Scientist: The target is endoribonuclease YbeY from a Gammaproteobacteria bacterium, with this sequence: MIQVAIQDASDLVPEAELSGAGIRELVRSSLTRFTREGAVTVRLVEEAESRELNRRWRGVDRPTNVLAFPSDRELGEIGDIVICMPLVRSESGGRGSTPAAHLAHLVVHGSLHLAGLDHHDPKQARAMESLESELLTQAGWPDPWAEERE

The starting minibinder is: PLIILDLRDAKDEEEIYEELKKAVKNLKGNKRVSLLGTYYSRDDGKEVPFRAALEVKDGEIRRIRIRFAA

Structure prediction before any mutation:
Amino acid sequence: MIQVAIQDASDLVPEAELSGAGIRELVRSSLTRFTREGAVTVRLVEEAESRELNRRWRGVDRPTNVLAFPSDRELGEIGDIVICMPLVRSESGGRGSTPAAHLAHLVVHGSLHLAGLDHHDPKQARAMESLESELLTQAGWPDPWAEERE
Amino acid sequence: PLIILDLRDAKDEEEIYEELKKAVKNLKGNKRVSLLGTYYSRDDGKEVPFRAALEVKDGEIRRIRIRFAA
């Protein structure tokens, strides 16, 4: 079984509704085709912590909406996902979506990175986006790529 | 759980390990802990990010694996 822990560093989870149980289910559904067991932490943070992690691990001195930290699995860790909630809110407003829907997308996105997917080229990007659409819509969330399909 | 530590003031690996022990001391039961840390490498003269994975039982580290990013 995939064990998912949620850390909310500042009570930042949007009220209007992606629950902790919802986050856990999105992580599990995103990973279950790749692994049967392991541990994941989803950490919700403010801009300062996101910026510091991005600077130290990626060399970029600014906050980012999601960081994924895969593990080598020897002690049963799949990895960790760090999500910057102020950016979730500001980015969702600009997209015309809700913070909960954007958060759901970033949780799936980060989970697929823990599984080893990336989007360095157009073929990889399309494969990852197709999985994101499938996982989110099956869970009752909007397809984040619907406009690109028209 | 994920723990994030700034260990740039640690002078050697012994002090790093002592800080890891402090960070998990109050965890109850069997826990798998992921850790993102930073230490200062004297050999390289710079800050170095590292990851640790810990198996903890009632606040005591049972297994540890550390990977340094540099």

All structures and binding changes here are computed predictions rather than measurements.

Up, down or flat: how does binding respond to S to T at position 34 with R to E at position 67?

Colleague: Sharply down, in the prediction. Binder S34, on the second strand, hydrogen-bonds to target D80, and binder R67, on the fourth, forms a salt bridge with target D72. Glutamate could repel that aspartate, and threonine's extra methyl could crowd its site. The design has no reliable docked structure, so neither idea can be checked. The starting sequence remains the template.

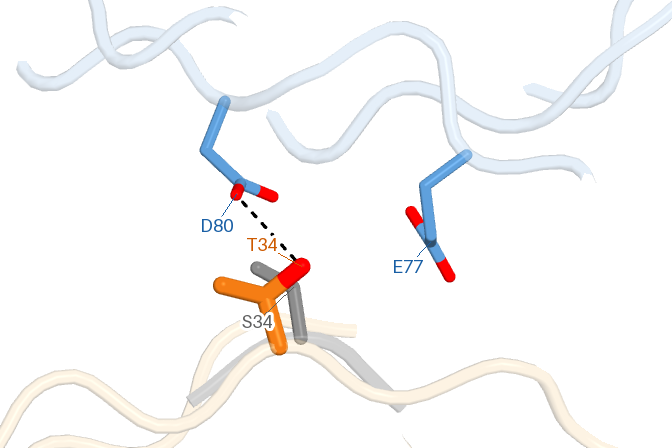
S to T at binder position 34 near target E77 and D80, with the old side chain gray, the new one orange and target residues blue. In every panel, a dashed line is a polar contact in that particular model; only those that persist from model to model count as bonds in the text.

Scientist: If we made P to L at position 1 and L to H at position 2, would binding suffer?

Colleague: Yes, predicted binding suffers badly, and the binder's placement becomes uncertain. Binder L2, on the first strand, makes a backbone hydrogen bond to target Q7 and rests against target T41, R43 and D80, whereas binder P1 only grazes the target. A polar ring may fit that spot less well than leucine, though the two replacements can't be separated. Neither is kept.

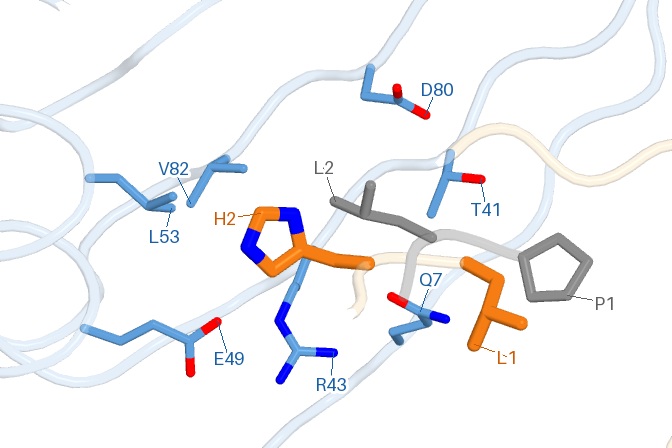
P to L at position 1 and L to H at position 2, laid onto the earlier pose beside target Q7, T41, R43 and D80.

Scientist: Is binding gained or reduced with R to L at position 32 and E to Q at position 55?

Colleague: Gained, the model predicts. On the binder's second strand, R32 lay against target G76, while L32 covers L75, G76 and E77 of that loop. On the binder's third strand, E55 hardly reached target L75, but Q55 settles against it. Uncharged side chains plausibly sit more comfortably beside that leucine. Either replacement could be responsible, and both enter the template.

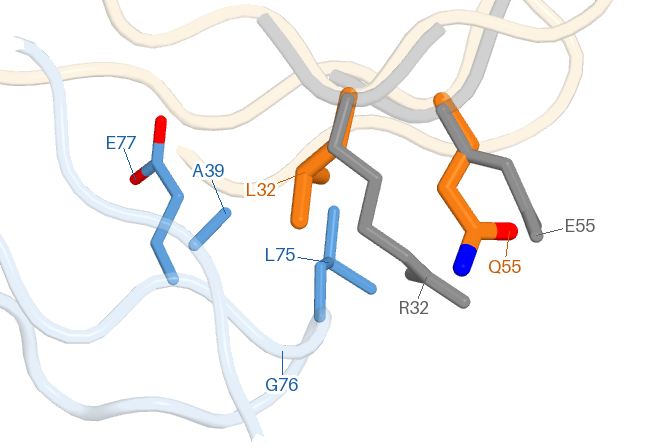
R to L at position 32 and E to Q at position 55, with target L75, G76 and E77.

Scientist: With P to M at position 1 and T to V at position 38, does the design retain less affinity than the template?

Colleague: No, it is predicted to hold more. Binder M1 makes a backbone hydrogen bond to target T41, perhaps because leaving proline's ring behind frees the start of the strand. Binder V38, on the second strand, keeps threonine's contact with target R56 but gives up the hydrogen bond. Binder R67 also loses its salt bridge to target D72. The pair wins despite those losses and is carried forward.

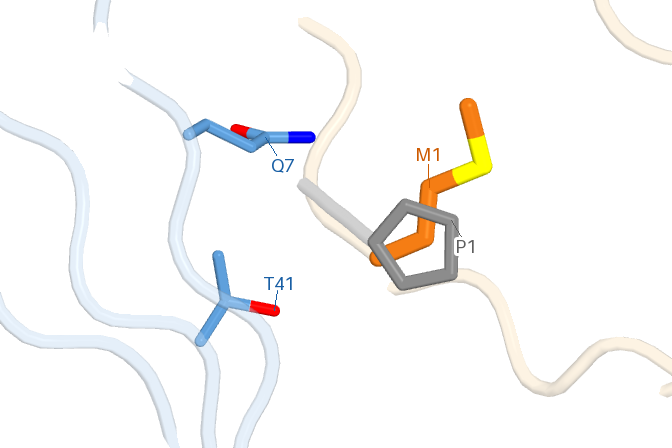
P to M at position 1, with target Q7 and T41.

Scientist: Would M to L at position 1 and L to I at position 32 strengthen the binder's grip?

Colleague: No, the predicted grip weakens. Binder L1 preserves the backbone bond to target T41. Binder I32, however, touches only target E77, where leucine also reached L75 and G76. Branching close to the backbone may make isoleucine a poorer fit, though position 1 could contribute. New contacts from binder A53 to target E77 and binder R65 to target E74 don't rescue it, and the template stands.

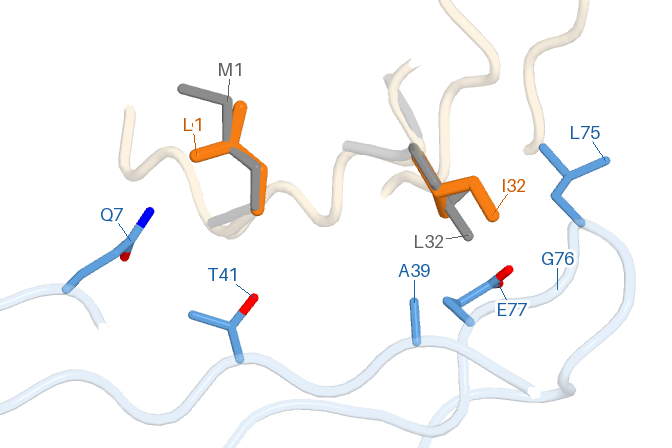
M to L at position 1 and L to I at position 32, with target T41, L75, G76 and E77.

Scientist: Up, down or flat for A to E at position 53 with R to H at position 65?

Colleague: About flat, as modelled. Binder A53, on the third strand, simply touched target L75. Glutamate there hydrogen-bonds to target S71 and the loop backbone from D72 to L75. Binder H65, on the fourth strand, swaps arginine's salt bridge with target D72 for a hydrogen bond. Binder R67 regains its bridge to that aspartate, while binder I4 loses target L53. The cost of burying a carboxylate in an acidic loop may cancel the new bonds. The template doesn't change.

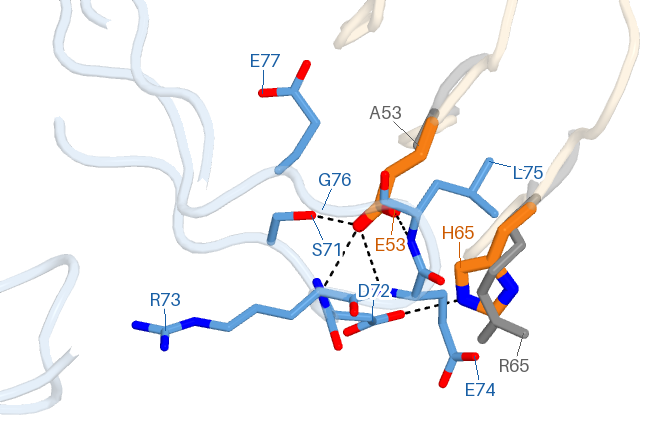
A to E at position 53 and R to H at position 65, with the target loop from S71 to E77.

Scientist: If R to Q at position 51 were made, would binding suffer?

Colleague: No, it is expected to improve. Binder R51, on the third strand, leaned on target F69, hydrogen-bonded to the backbones of target F69 and P70, and formed a salt bridge with target D80. Glutamine keeps only the bond to P70, so the contacts don't explain the gain. Possibly a smaller, neutral side chain is easier to bury here. This replacement comes alone, so it earns the credit and joins the template.

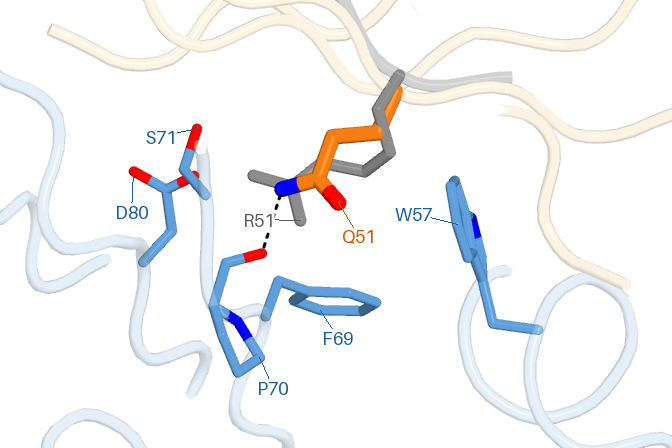
R to Q at position 51, with target W57, F69, P70 and D80.

Scientist: Is binding gained or reduced with G to L at position 37 and R to V at position 63?

Colleague: Greatly reduced, by prediction. Binder position 37, on the second strand, only skims target W57 with either residue. Binder V63, on the fourth, still meets target L75 as arginine did, but binder A53 and Q55 lose their hold on that leucine. Binder P49 picks up target R56. The loop may have shifted, or the added bulk at 37 may disturb the binder's fold. Both replacements are dropped.

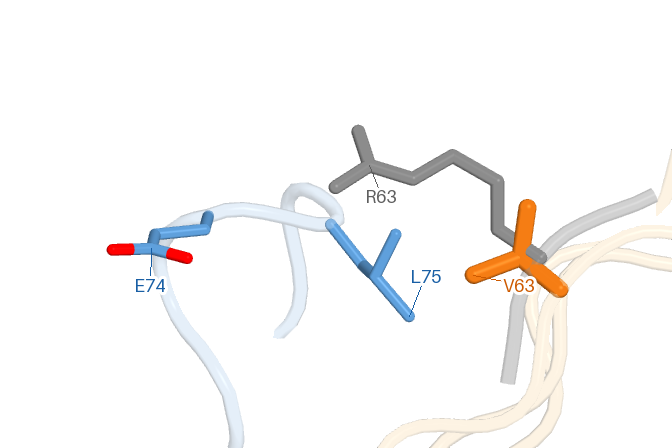
R to V at position 63, with target E74 and L75.

Scientist: Does E to I at position 47 leave less affinity than the template has?

Colleague: Yes, the computed affinity is lower. Binder E47, on the third strand, forms salt bridges with the target's helical R55 and R56. Isoleucine lies against R56 but cannot pair with its charge. Binder D6 loses its bridge to that arginine too, and binder R67 loses a bond to the backbone of target P70. This basic patch seems to favor an acidic partner, and the template keeps its glutamate.

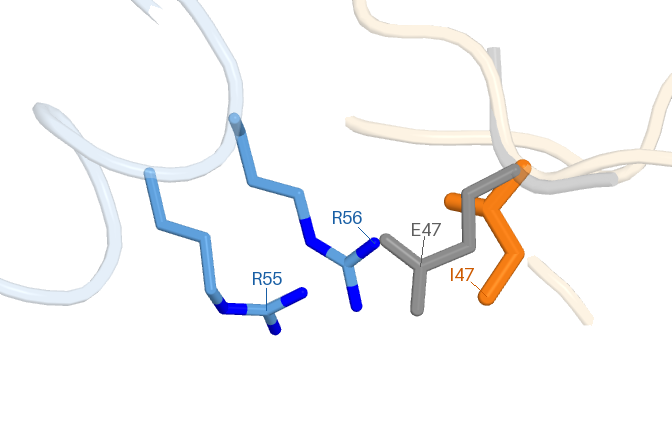
E to I at position 47, with target R55 and R56.

Scientist: Would D to E at position 6 and L to K at position 32 strengthen the grip?

Colleague: Yes, the model expects stronger binding. Binder E6, on the first strand, preserves aspartate's salt bridge to target R56 with a longer reach. Binder K32 lies against target G76 and E77, as leucine does in the template at this point. Meanwhile binder V38 gains target W57, binder E47 nestles against target R56, and binder R8 is no longer near the like charges of target R55 and R56. A better fit at the helix may explain the gain, though neither replacement is isolated. This becomes the template.

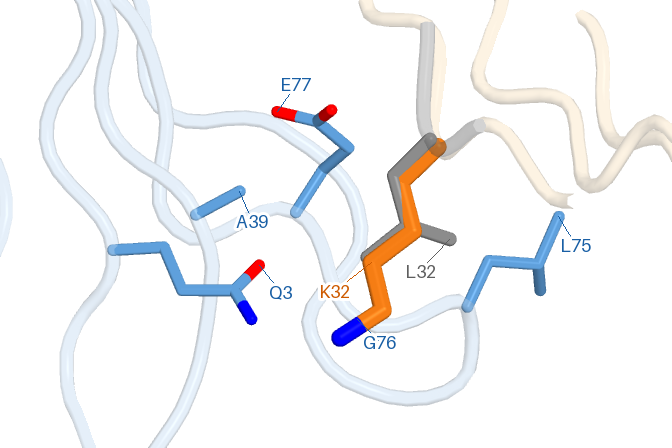
L to K at position 32, with target L75, G76 and E77.

Scientist: Up, down or flat with L to Y at position 2 and R to V at position 65?

Colleague: Far down in the prediction, with no dependable bound arrangement. In the template, binder L2 makes backbone bonds to target Q7 and T41, and binder R65 forms salt bridges with target D72 and E74. Tyrosine may not fit leucine's site, and valine can't supply a positive charge to the acidic loop. Either could be the cause, and neither is kept.

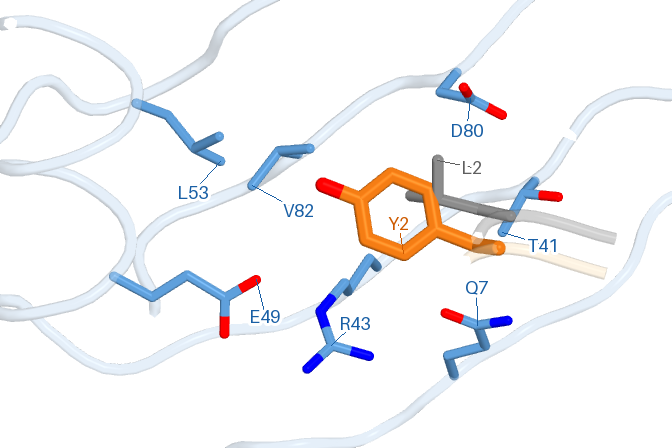
L to Y at position 2, laid onto the earlier pose beside target Q7, T41, R43 and D80.

Scientist: If we made D to H at position 9 and K to L at position 32, would binding suffer?

Colleague: No, predicted binding holds about steady. Binder position 9 is in a loop and has no lasting target contact either way. Binder L32 touches target G76 and E77 just as lysine does, and binder A53 adds a contact with target E77. This suggests that lysine's charge matters little at 32. We stay with the template.

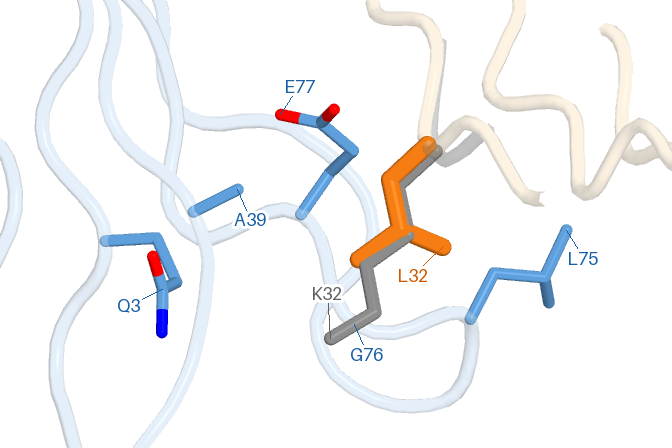
K to L at position 32, with target L75, G76 and E77.

Scientist: On the current template, is binding gained or reduced with E to I at position 47?

Colleague: Reduced, and the predicted drop is large. Binder E47 had both close contact with target R56 and salt bridges to target R55 and R56, while isoleucine makes no stable contact. Binder K32 also slips off target E77. Glutamate may matter more now that it fits closely against the helix, and it stays.

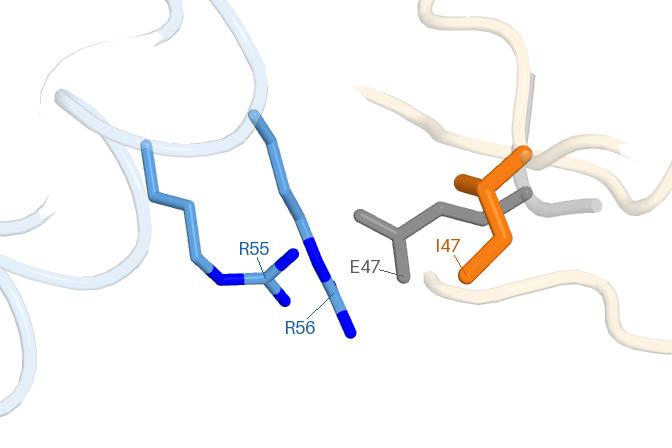
E to I at position 47, with target R55 and R56.

Scientist: Does combining K to L at position 32 with E to I at position 47 leave less affinity than the template has?

Colleague: Yes, less is predicted. Binder I47 touches target R56 without the salt bridges, and binder L32 keeps target G76 but not E77. Binder V38 loses target W57, although binder Q51 gains it and binder A53 reaches target E77. Given its effect alone, the lost glutamate is the likelier cause. The template is unchanged.

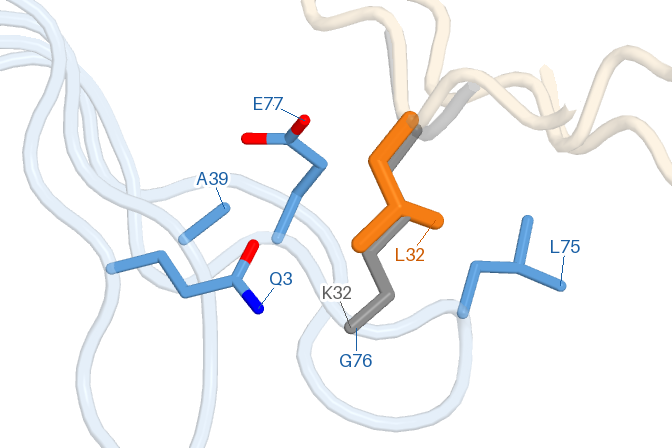
K to L at position 32, with target L75, G76 and E77.

Scientist: Would E to I at position 47 with V to S at position 48 strengthen the grip?

Colleague: No, the modelled grip is much weaker. Binder I47 gives up the bridges to target R55 and R56 and finds nothing lasting in return. Binder position 48 stays off the target as valine or serine, though serine could make the third strand less stable. Binder S34 also loses its backbone bond to target E77. Neither replacement goes forward.

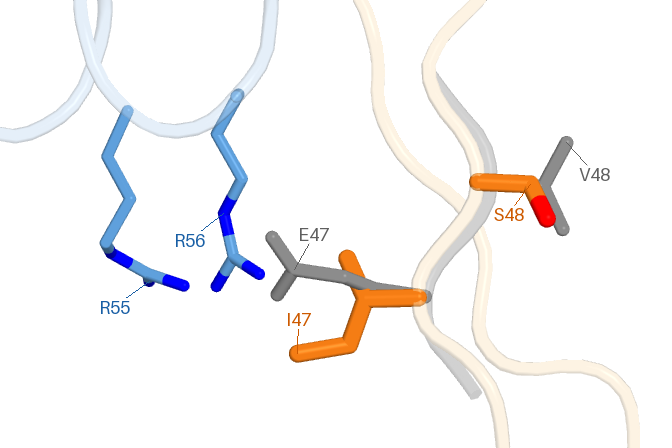
E to I at position 47 and V to S at position 48, with target R55 and R56.

Scientist: Up, down or flat for L to T at position 2 with I to M at position 64?

Colleague: Steeply down, by prediction, and the binder can't be placed with confidence. Threonine is shorter and more polar than binder L2, so it may cover target T41, R43 and D80 poorly. Binder I64, on the fourth strand, only brushes target L75, but methionine there might alter the fold. The template stays.

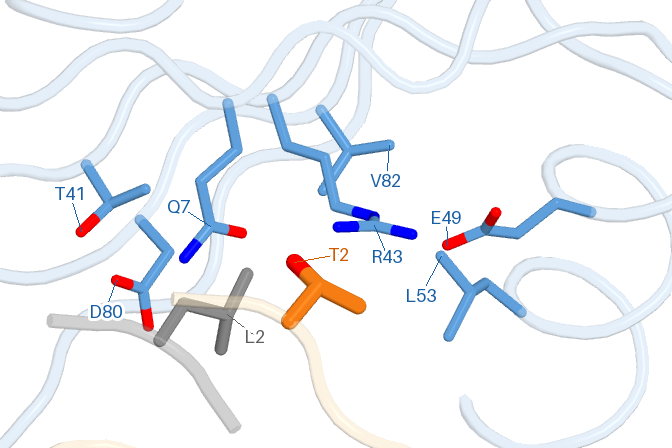
L to T at position 2, laid onto the earlier pose beside target Q7, T41, R43 and D80.

Scientist: Which design is best overall?

Colleague: The template carrying M1, E6, K32, V38, Q51 and Q55. It has a confidently modelled interface and far better predicted binding than the start. Its sequence is: MLIILELRDAKDEEEIYEELKKAVKNLKGNKKVSLLGVYYSRDDGKEVPFQAALQVKDGEIRRIRIRFAA

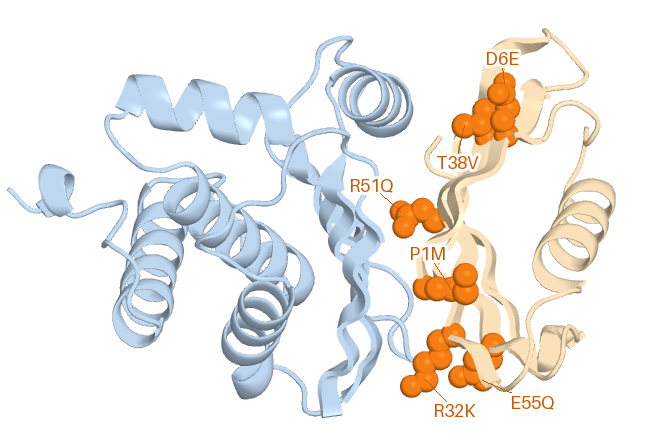
The final complex, with the target pale blue, the binder pale orange and side chains that differ from the start as orange spheres.

Scientist: What does this target want from a binder?

Colleague: The predictions favor a first strand that makes backbone bonds to target Q7 and T41, with leucine at binder position 2. Histidine, tyrosine and threonine there all accompany large losses, though always alongside another replacement.

At the target's helix, they favor acidic binder residues at 6 and especially 47, facing the arginines, with nonpolar L36, V38 and P49 of the binder around target W57. At binder position 51, neutral glutamine does better than arginine, and binder S34 supplies a hydrogen bond to target D80.

Along the target's acidic loop, the favored design uses binder R65 to pair with target D72 and E74, and binder R67 to bond to the nearby backbone. Binder A53, Q55 and R63 surround target L75, and either lysine or leucine serves at binder position 32.

The clearest thing to avoid is trading the glutamate at binder position 47 for a hydrophobic residue like isoleucine. Valine at 63 or 65 and glutamate at 67 are also suspect, though none is tested alone. Extra polar contacts don't by themselves mean better predicted binding.